The target is a lipocalin/cytosolic fatty-acid binding domain-containing protein from Bacteroidota.

Target sequence: MKSFSITLFIMLSLIACSPTTKLPTVSELDITKYAGTWYEIARFNHRFEKDLECVTATYTLLENGKIEVLNKGHLIADNTKIKEIVGKAWVADVEFPGQLKVQFFWPFAAPYYVFYLDSNYQTALVGTPSRGYFWMLSKTPTIEETTYNQLVEIAKQNGFDTSKLSKVKQNCK

Starting nanobody, numbered sequentially along the chain: EVQLVESGGGLVQAGESLRLSCAASGSISDFAAAGWYRQPPGKQREGVAAINLDGNTGYAESVKGRFAISKANAKNTVYLQMNSLRPEDTAVYYCKVLKGNADYWGQGTQVTVSS

The predicted pose of the binder on its target:
């Protein structure tokens, strides 16, 4: 019997909490209220978005019940250059209205988990179950510092590594 | 700005193979995804094959096991190997890539498979 293996397992259990924990999502999400333009206030930088600022996502409810997604951003290196991409989103299981799929390039769909949404649909936190992707969204291009700090704490409590956050500039013309 | 040029199309008989190439004007190592679509005569454009940044691939059901997508970063090229071609594979084939927050299309290359 290897008692060393049992001891190591206990220590690993105390350390390895976060990445395997399910990400709870909002239990209600009214797509008609969620629709419209959201400003990306902060994100985890990935090569897909790291060169963009003034990033917005516009959600339009379609007749078939799916959502058209228009993501738009300005190049940081040349703010006059705008990048746009159109995709679609949908709720994969009606029992989990906060768990959407987003597709920008067939056949790849990514999880879009709304794990925080205020009652007035003014701010939202979106991420992936792995906590590898994160977006802080607002219906306004700026939010108050106290609101920002509360949202960061909510992300931390949900297992996101907030040391990876990057604020996104939203003062483009 | 990404420019894409497809090549390798042509007329072949059923059962033969073709390899399509999509040459990019710059590095493909930062493409979030790349893929091939096709537009059969009189029909809407449809997805054929795609590869993402992680190397995961996806295929239309009608081409699984016959077509293979790959990329060569050193040559800035995306490939579609098409084996066991059938007349219903006749279409204009388009390369598409996703870079940054935008997608880009090639001009298309004709593939015609005769019985």
């Amino acid at each position: 019997m290897k008692s060393f293996s049992i001891t190591l397992f206990i220590m690993l259990s105390l350390i390895a909490c976060s990445p395997t924990t399910k990400l709870p999502t909002v239990s209600e999400l009214d797509i008609t209220k969620y629709a419209g333009t959201w400003y990306e206030i902060a994100r985890f930088n990935h090569r897909f978005e790291k060169d963009l600022e003034c990033v917005t996502a516009t959600y339009t409810l379609l007749e078939n019940g799916k959502i058209e997604v228009l993501n738009k951003g300005h190049l940081i290196a040349d703010n006059t250059k705008i990048k746009e991409i159109v995709g679609k989103a949908w709720v994969a299981d009606v029992e989990f209205p906060g768990q959407l799929k987003v597709q920008f390039f067939w056949p790849f769909a990514a999880p879009y988990y709304v794990f925080y949404l205020d009652s007035n649909y003014q701010t939202a936190l979106v991420g992936t179950p792995s906590r590898g992707y994160f977006w802080m969204l607002s219906k306004t291009p700026t939010i108050e510092e106290t609101t920002y700090n509360q949202l960061v704490e909510i992300a931390k409590q949900n297992g996101f590594d907030t040391s990876k956050l990057s604020k996104v500039k939203q003062n483009c013309k | 700005e990404v420019q894409l040029v497809e090549s390798g199309g042509g007329l072949v008989q059923a059962g033969e193979s073709l390899r399509l190439s999509c040459a990019a004007s710059g590095s493909i190592s930062d493409f979030a995804a790349a893929g091939w679509y096709r537009q059969p005569p009189g029909k809407q454009r449809e997805g054929v094959a795609a590869i993402n940044l992680d190397g995961n691939t996806g295929y239309a059901e009608s081409v699984k096991g016959r077509f293979a997508i790959s990329k060569a970063n050193a040559k800035n090229t995306v490939y579609l190997q098409m084996n066991s071609l059938r007349p219903e594979d006749t279409a204009v084939y388009y390369c598409k890539v996703l870079k940054g927050n935008a997608d880009y299309w090639g001009q298309g290359t004709q593939v015609t498979v005769s019985s």

All structures and binding effects described here are predicted by computation rather than measured in a laboratory.

## Candidate 1

The binder mutations T57L in CDR2 and L98R in CDR3 are predicted to impair binding severely. L98 originally rests against the target's I85 and F105, whereas the mutant cannot be placed reliably. A charge beside these hydrophobic residues is a plausible cause, although T57L may contribute.

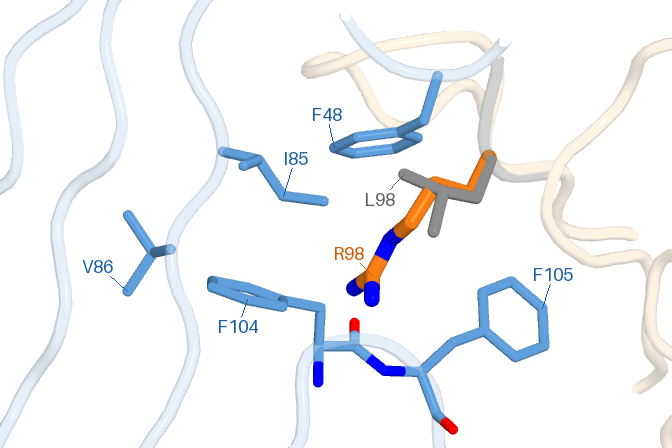
L98R, overlaid on the earlier pose near target I85 and F105, with the old side chain gray, the new one orange and target residues blue. Only one of the repeated predictions is pictured each time, with dashes for its possible hydrogen bonds; some don't hold up in repeat predictions, and the text doesn't count them.

## Candidate 2

With G100P and N101D in CDR3, the binder comes out far behind the starting design in the prediction. N101 had touched target L52 and formed backbone hydrogen bonds with target E84 and I85; now no dependable pose emerges. Proline may distort that pairing, or aspartate may be repelled by nearby acidic residues.

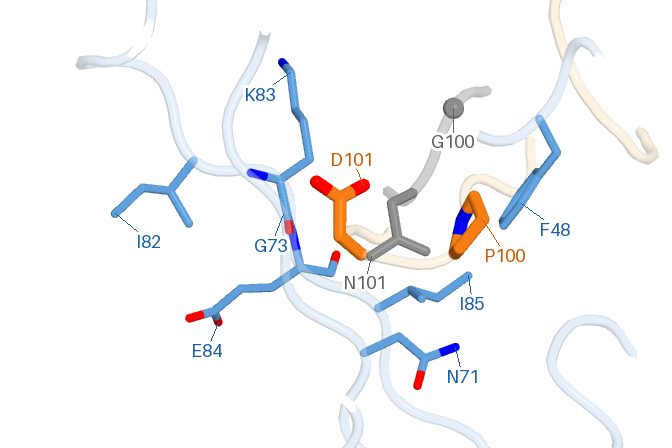
G100P and N101D, overlaid on the earlier pose near target F48, E84 and I85.

## Candidate 3

D30R, G58R and Y104R, one in each CDR, together underperform in silico. The binder shifts, and R58 lies against target P107 and F108, which glycine only grazed. Y104's hydrogen bond to target K83 and N101's packing against target L52 disappear, perhaps outweighing that gain.

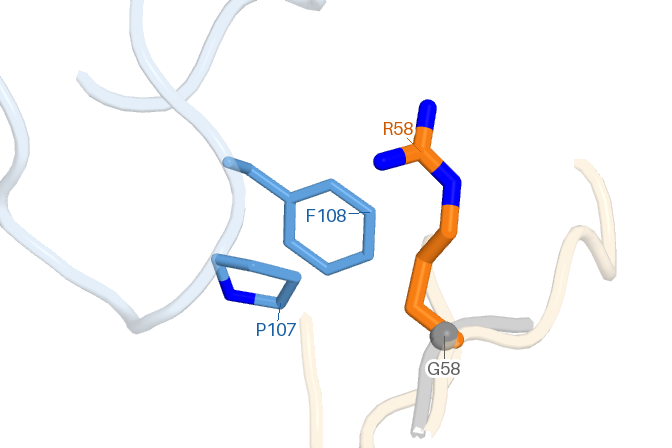
G58R beside target P107 and F108, with the old binder overlaid on the new pose.

## Candidate 4

N56H in CDR2 and K96R in CDR3 are predicted to be tolerated, without benefit, and are not kept. Position 56 still only brushes target F108. Arginine preserves lysine's contact with target F105 and adds a hydrogen bond to the backbone of target F104, apparently of little net value.

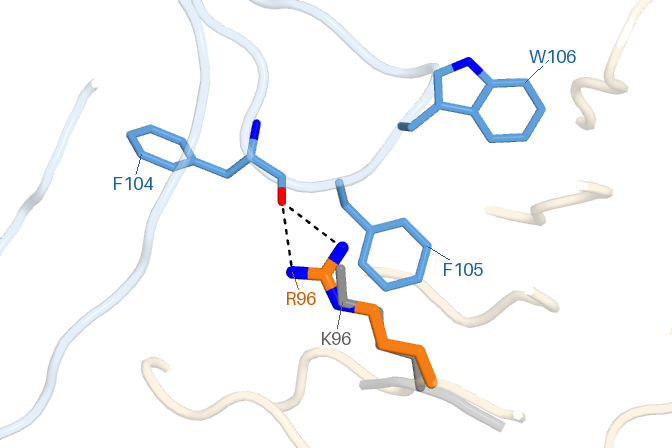
K96R beside target F104, F105 and W106.

## Candidate 5

S29M in CDR1, with G100K and N101K in CDR3, leaves predicted binding about level. Position 29 retains its backbone hydrogen bond to target R47. K100 and K101 form salt bridges with target D51 and E49, respectively, but N101's backbone pairing is gone, so gains and losses may cancel.

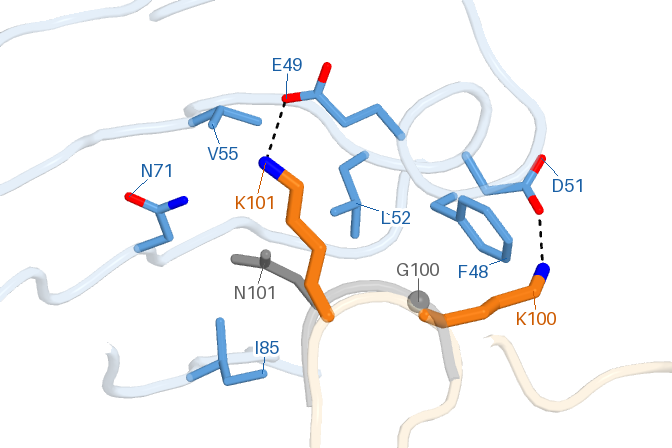
G100K and N101K near target E49, D51 and L52.

## Candidate 6

Pairing G58W in CDR2 with K96Y in CDR3 is predicted to be very damaging, so the starting design remains the best so far. G58 had skimmed target P107 and F108, and K96 had leaned on target F105. The mutant has no convincing placement, possibly because the rigid rings fit poorly there.

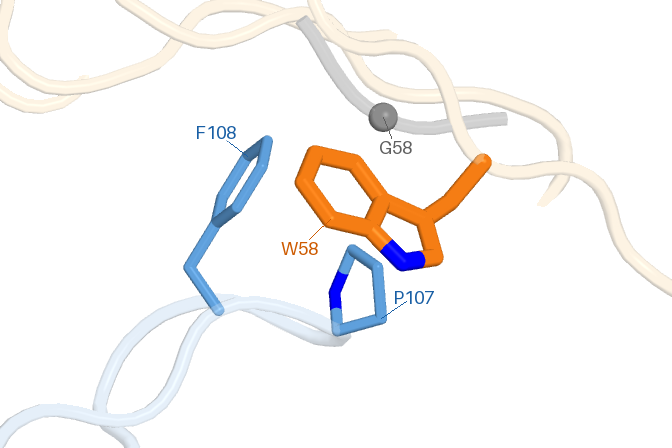
G58W near target P107 and F108.

## Candidate 7

The CDR3 mutations N101F and D103F are predicted to boost binding, and both are carried forward. F101 trades asparagine's backbone hydrogen bonds for broad packing against the target's loop residues E49, L52 and V55 and its strand segments N71 to G73 and K83 to I85. F103 reaches target I85 and F105, where aspartate had no lasting contact. Burial of nonpolar surface probably explains the gain.

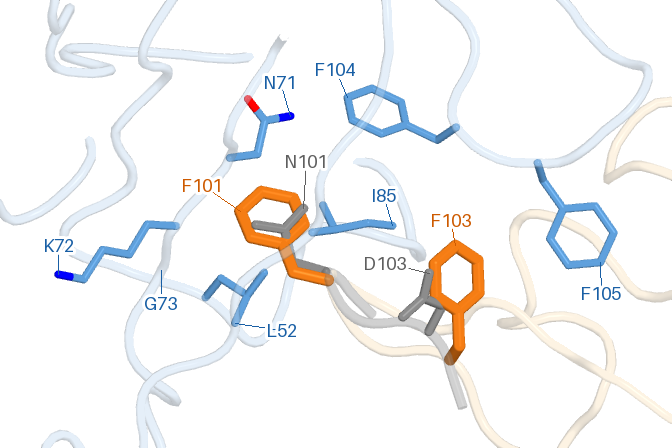
N101F and D103F near target L52, N71, I85 and F105.

## Candidate 8

A50D and N52T in CDR2, combined with F101Y in CDR3, greatly underperform the new best design in silico. T52 keeps contact with target F108, while Y101 hydrogen-bonds to target E49 but gives up V55 and G73. Binder positions 50 and 96 both lose their packing against target F105. Burying D50's charge among aromatic rings may be costly, though its effect is not isolated.

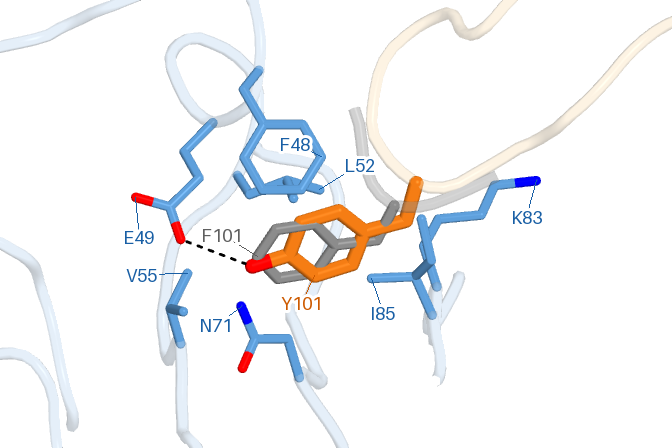
F101Y among target F48, E49, L52 and I85.

## Candidate 9

D30E and A32L in CDR1, with G55D in CDR2, come out ahead in the prediction and join the best design so far. L32 lies against target R47 and F48, where alanine scarcely reached F48, and binder L53 also settles against R47. Since E30 only grazes the target and D55 makes no stable contact, the leucine is the likeliest contributor.

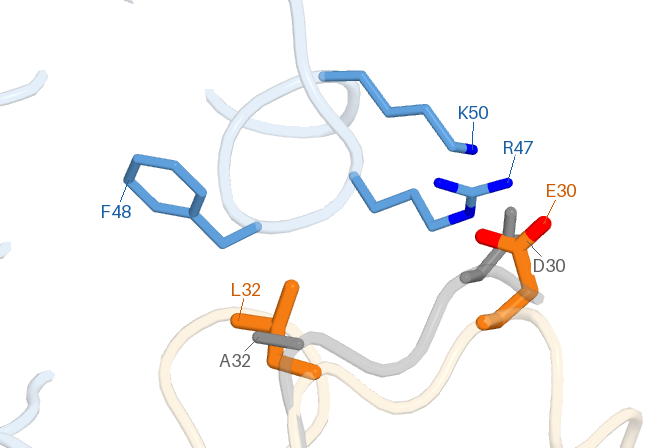
A32L and D30E near target R47, F48 and K50.

## Candidate 10

S29A and G35T in CDR1, plus L98R in CDR3, are predicted to diminish binding sharply. A29 and R98 keep their predecessors' partners, and T35 gains packing and a hydrogen bond at target W106. However, binder A50 loses target F105, and binder F101 loses target V55. Crowding at position 35 or charge at position 98 could be responsible.

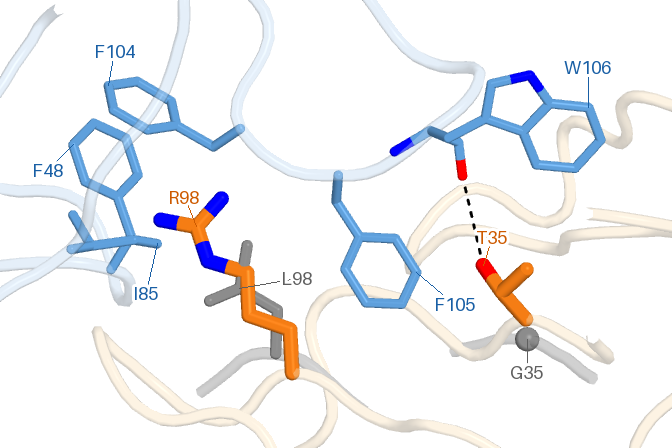
L98R and G35T near target I85, F105 and W106.

## Candidate 11

The prediction puts G35N, N52Y and Y104W, one in each CDR, far behind the best design so far. N35 hydrogen-bonds to the backbone of target W106, Y52 stays on target F108, and W104 has no steady partner. Binder L32, A33 and A50 lose their packing against target R47, F108 and F105, respectively, suggesting that added bulk disturbs a close fit.

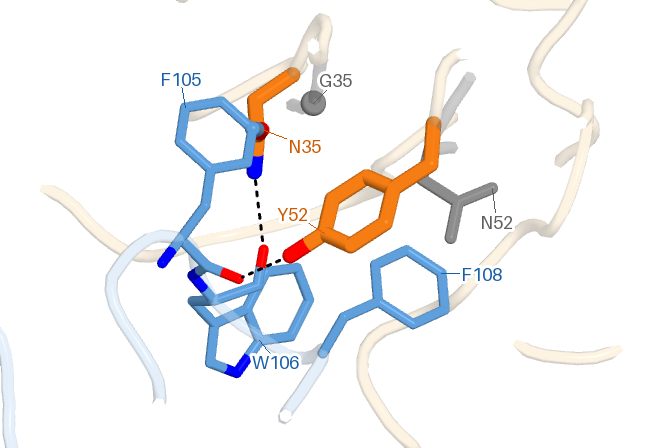
N52Y and G35N near target F105, W106 and F108.

## Candidate 12

The CDR3 reversion F103D is predicted to be tolerated, with no clear change, and F103 stays. Aspartate keeps contact with target I85 but loses F104 and F105, while binder F101 gains a backbone hydrogen bond with target E84. The ring at 103 thus seems dispensable, pointing to N101F as the main source of candidate 7's gain.

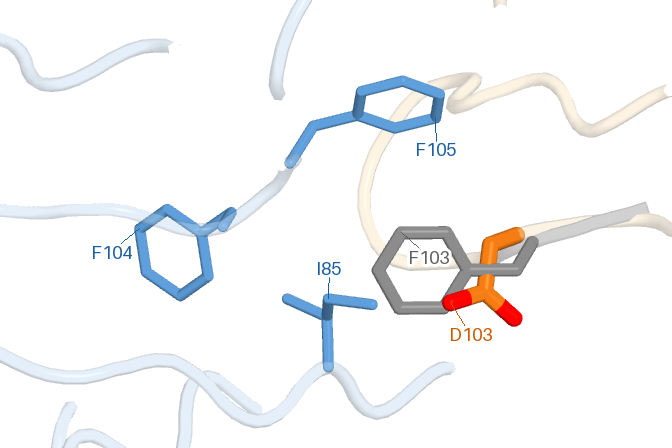
F103D beside target I85, F104 and F105.

## Candidate 13

A50D and I51V in CDR2, with A102D in CDR3, are predicted to impair binding heavily. V51 sits clear of the target, D50 hydrogen-bonds to the backbone of target F108, and D102 forms a salt bridge with target K83. Yet binder L32, A33 and F101 each lose some packing. The polar bonds may not repay the cost of stripping water from the carboxylates.

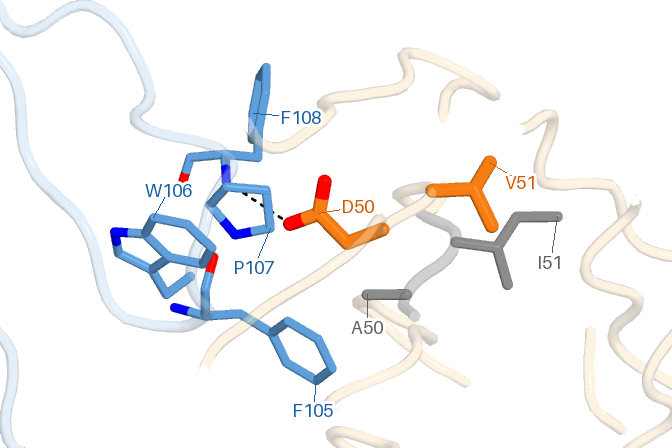
A50D and I51V near target F105, P107 and F108.

## Candidate 14

A34P in CDR1 and K96Y in CDR3 underperform in silico by a wide margin. Tyrosine only skims target F105, on which lysine had rested, and P34 has no stable contact. The pose shifts, taking binder A33 off target F108 and binder A50 off target F105. As in candidate 6, K96Y is suspect, although proline could also deform the backbone.

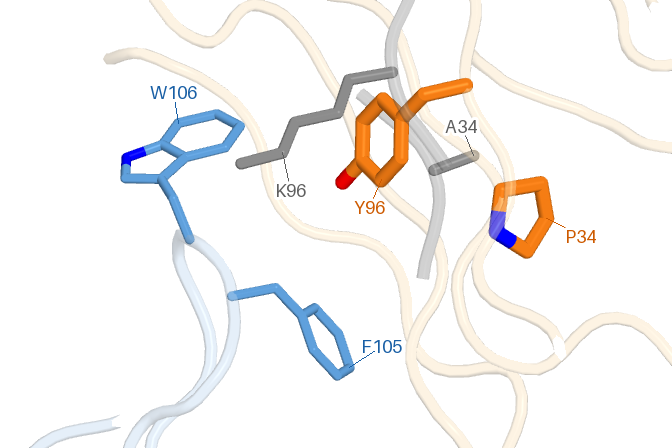
K96Y and A34P near target F105 and W106.

## Candidate 15

Y104D in CDR3 makes little difference to predicted binding and is not adopted. The tyrosine by now only brushes target K83, and aspartate has no steady partner. Although binder F101 loses contact with target V55, position 104 appears peripheral.

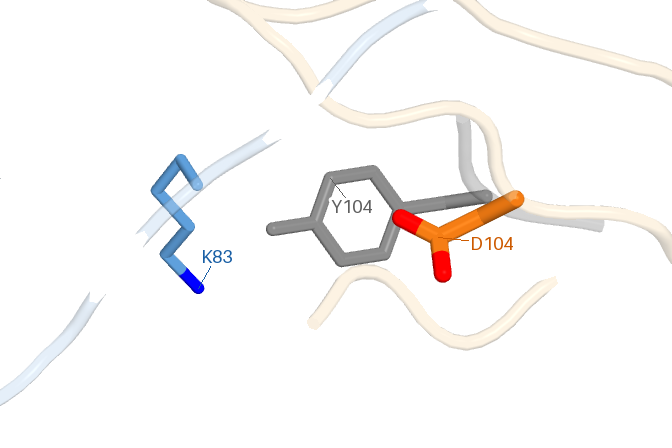
Y104D near target K83.

## Candidate 16

L98M in CDR3 is predicted to improve binding and enters the best design so far. Methionine keeps leucine's contacts with target I85 and F105 and extends to F48 and F104. Its longer, flexible side chain probably follows this hydrophobic surface more closely, without the charge that arginine brought.

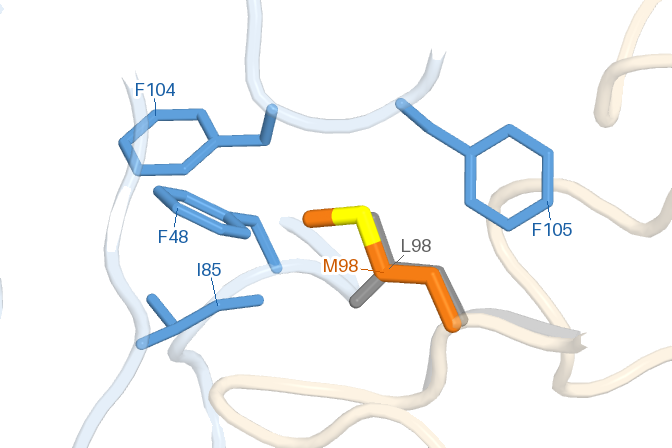
L98M among target F48, I85, F104 and F105.

## Candidate 17

A50S in CDR2 comes out about even in the prediction, so alanine stays. Serine preserves the packing against target F105 and F108 and adds a hydrogen bond to the backbone of target W106. That bond may just offset the cost of burying a hydroxyl group.

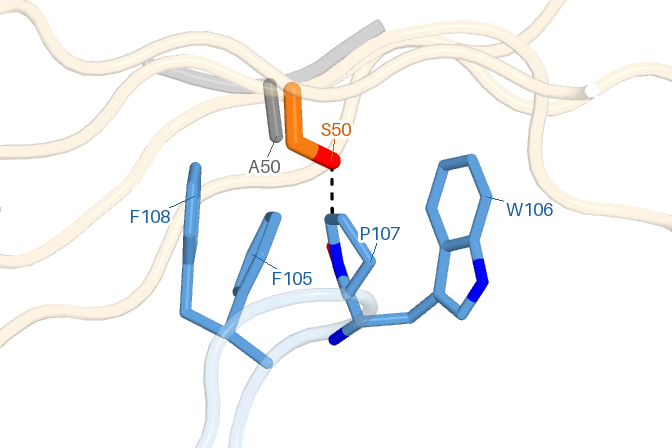
A50S beside target F105, W106 and F108.

## Candidate 18

F101D in CDR3 is predicted to be highly damaging and is discarded. The ring's extensive packing gives way to faint contact with target E84 and I85. Binder L32 also loses target R47, and binder M98 loses target F48. This single mutation supports the view that F101 anchors the interface.

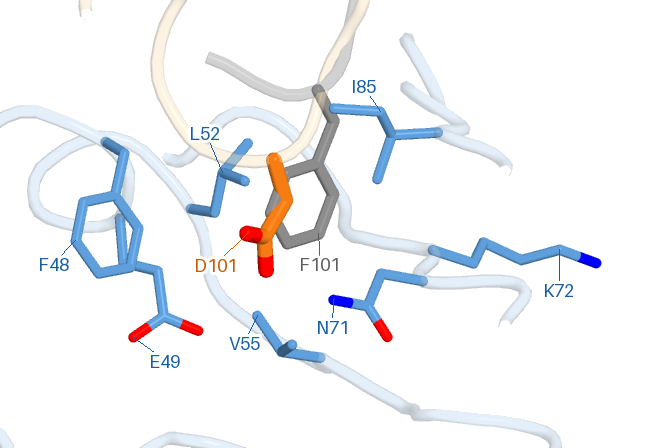
F101D near target F48, L52, V55, N71 and I85.

## What the predictions favor

The best design overall is candidate 16, which carries D30E, A32L, G55D, L98M, N101F and D103F. It comes out far ahead of the start in the prediction, with a confidently modelled interface.

Final sequence: EVQLVESGGGLVQAGESLRLSCAASGSISEFLAAGWYRQPPGKQREGVAAINLDDNTGYAESVKGRFAISKANAKNTVYLQMNSLRPEDTAVYYCKVMKGFAFYWGQGTQVTVSS

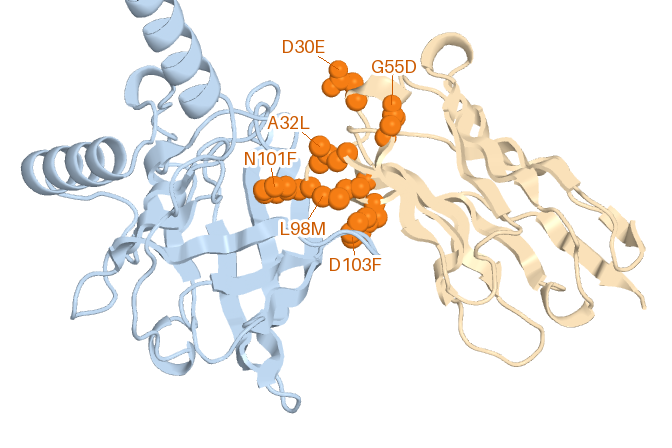
The final complex, with the target pale blue, the binder pale orange and side chains that differ from the start as orange spheres.

The predictions favor nonpolar packing led by the binder's CDR3: phenylalanine at 101, between the target's loop around L52 and its strands, and methionine at 98, spanning target F48, I85, F104 and F105. Leucine at binder position 32 probably helps by covering target R47 and F48. Facing target F105 and F108, small uncharged binder residues fit well: alanine at 33, glycine at 35, and alanine or serine at 50. Binder position 96 accepts lysine or arginine, while 103 and 104 each tolerate aspartate.

The clearest mutation to avoid is aspartate at 101. A50D, K96Y, L98R, larger residues at 35 and prolines at 34 or 100 also look unfavorable, though they appear only in combinations. Added hydrogen bonds and salt bridges bring no predicted gain in these candidates, and are a poor trade for lost hydrophobic packing.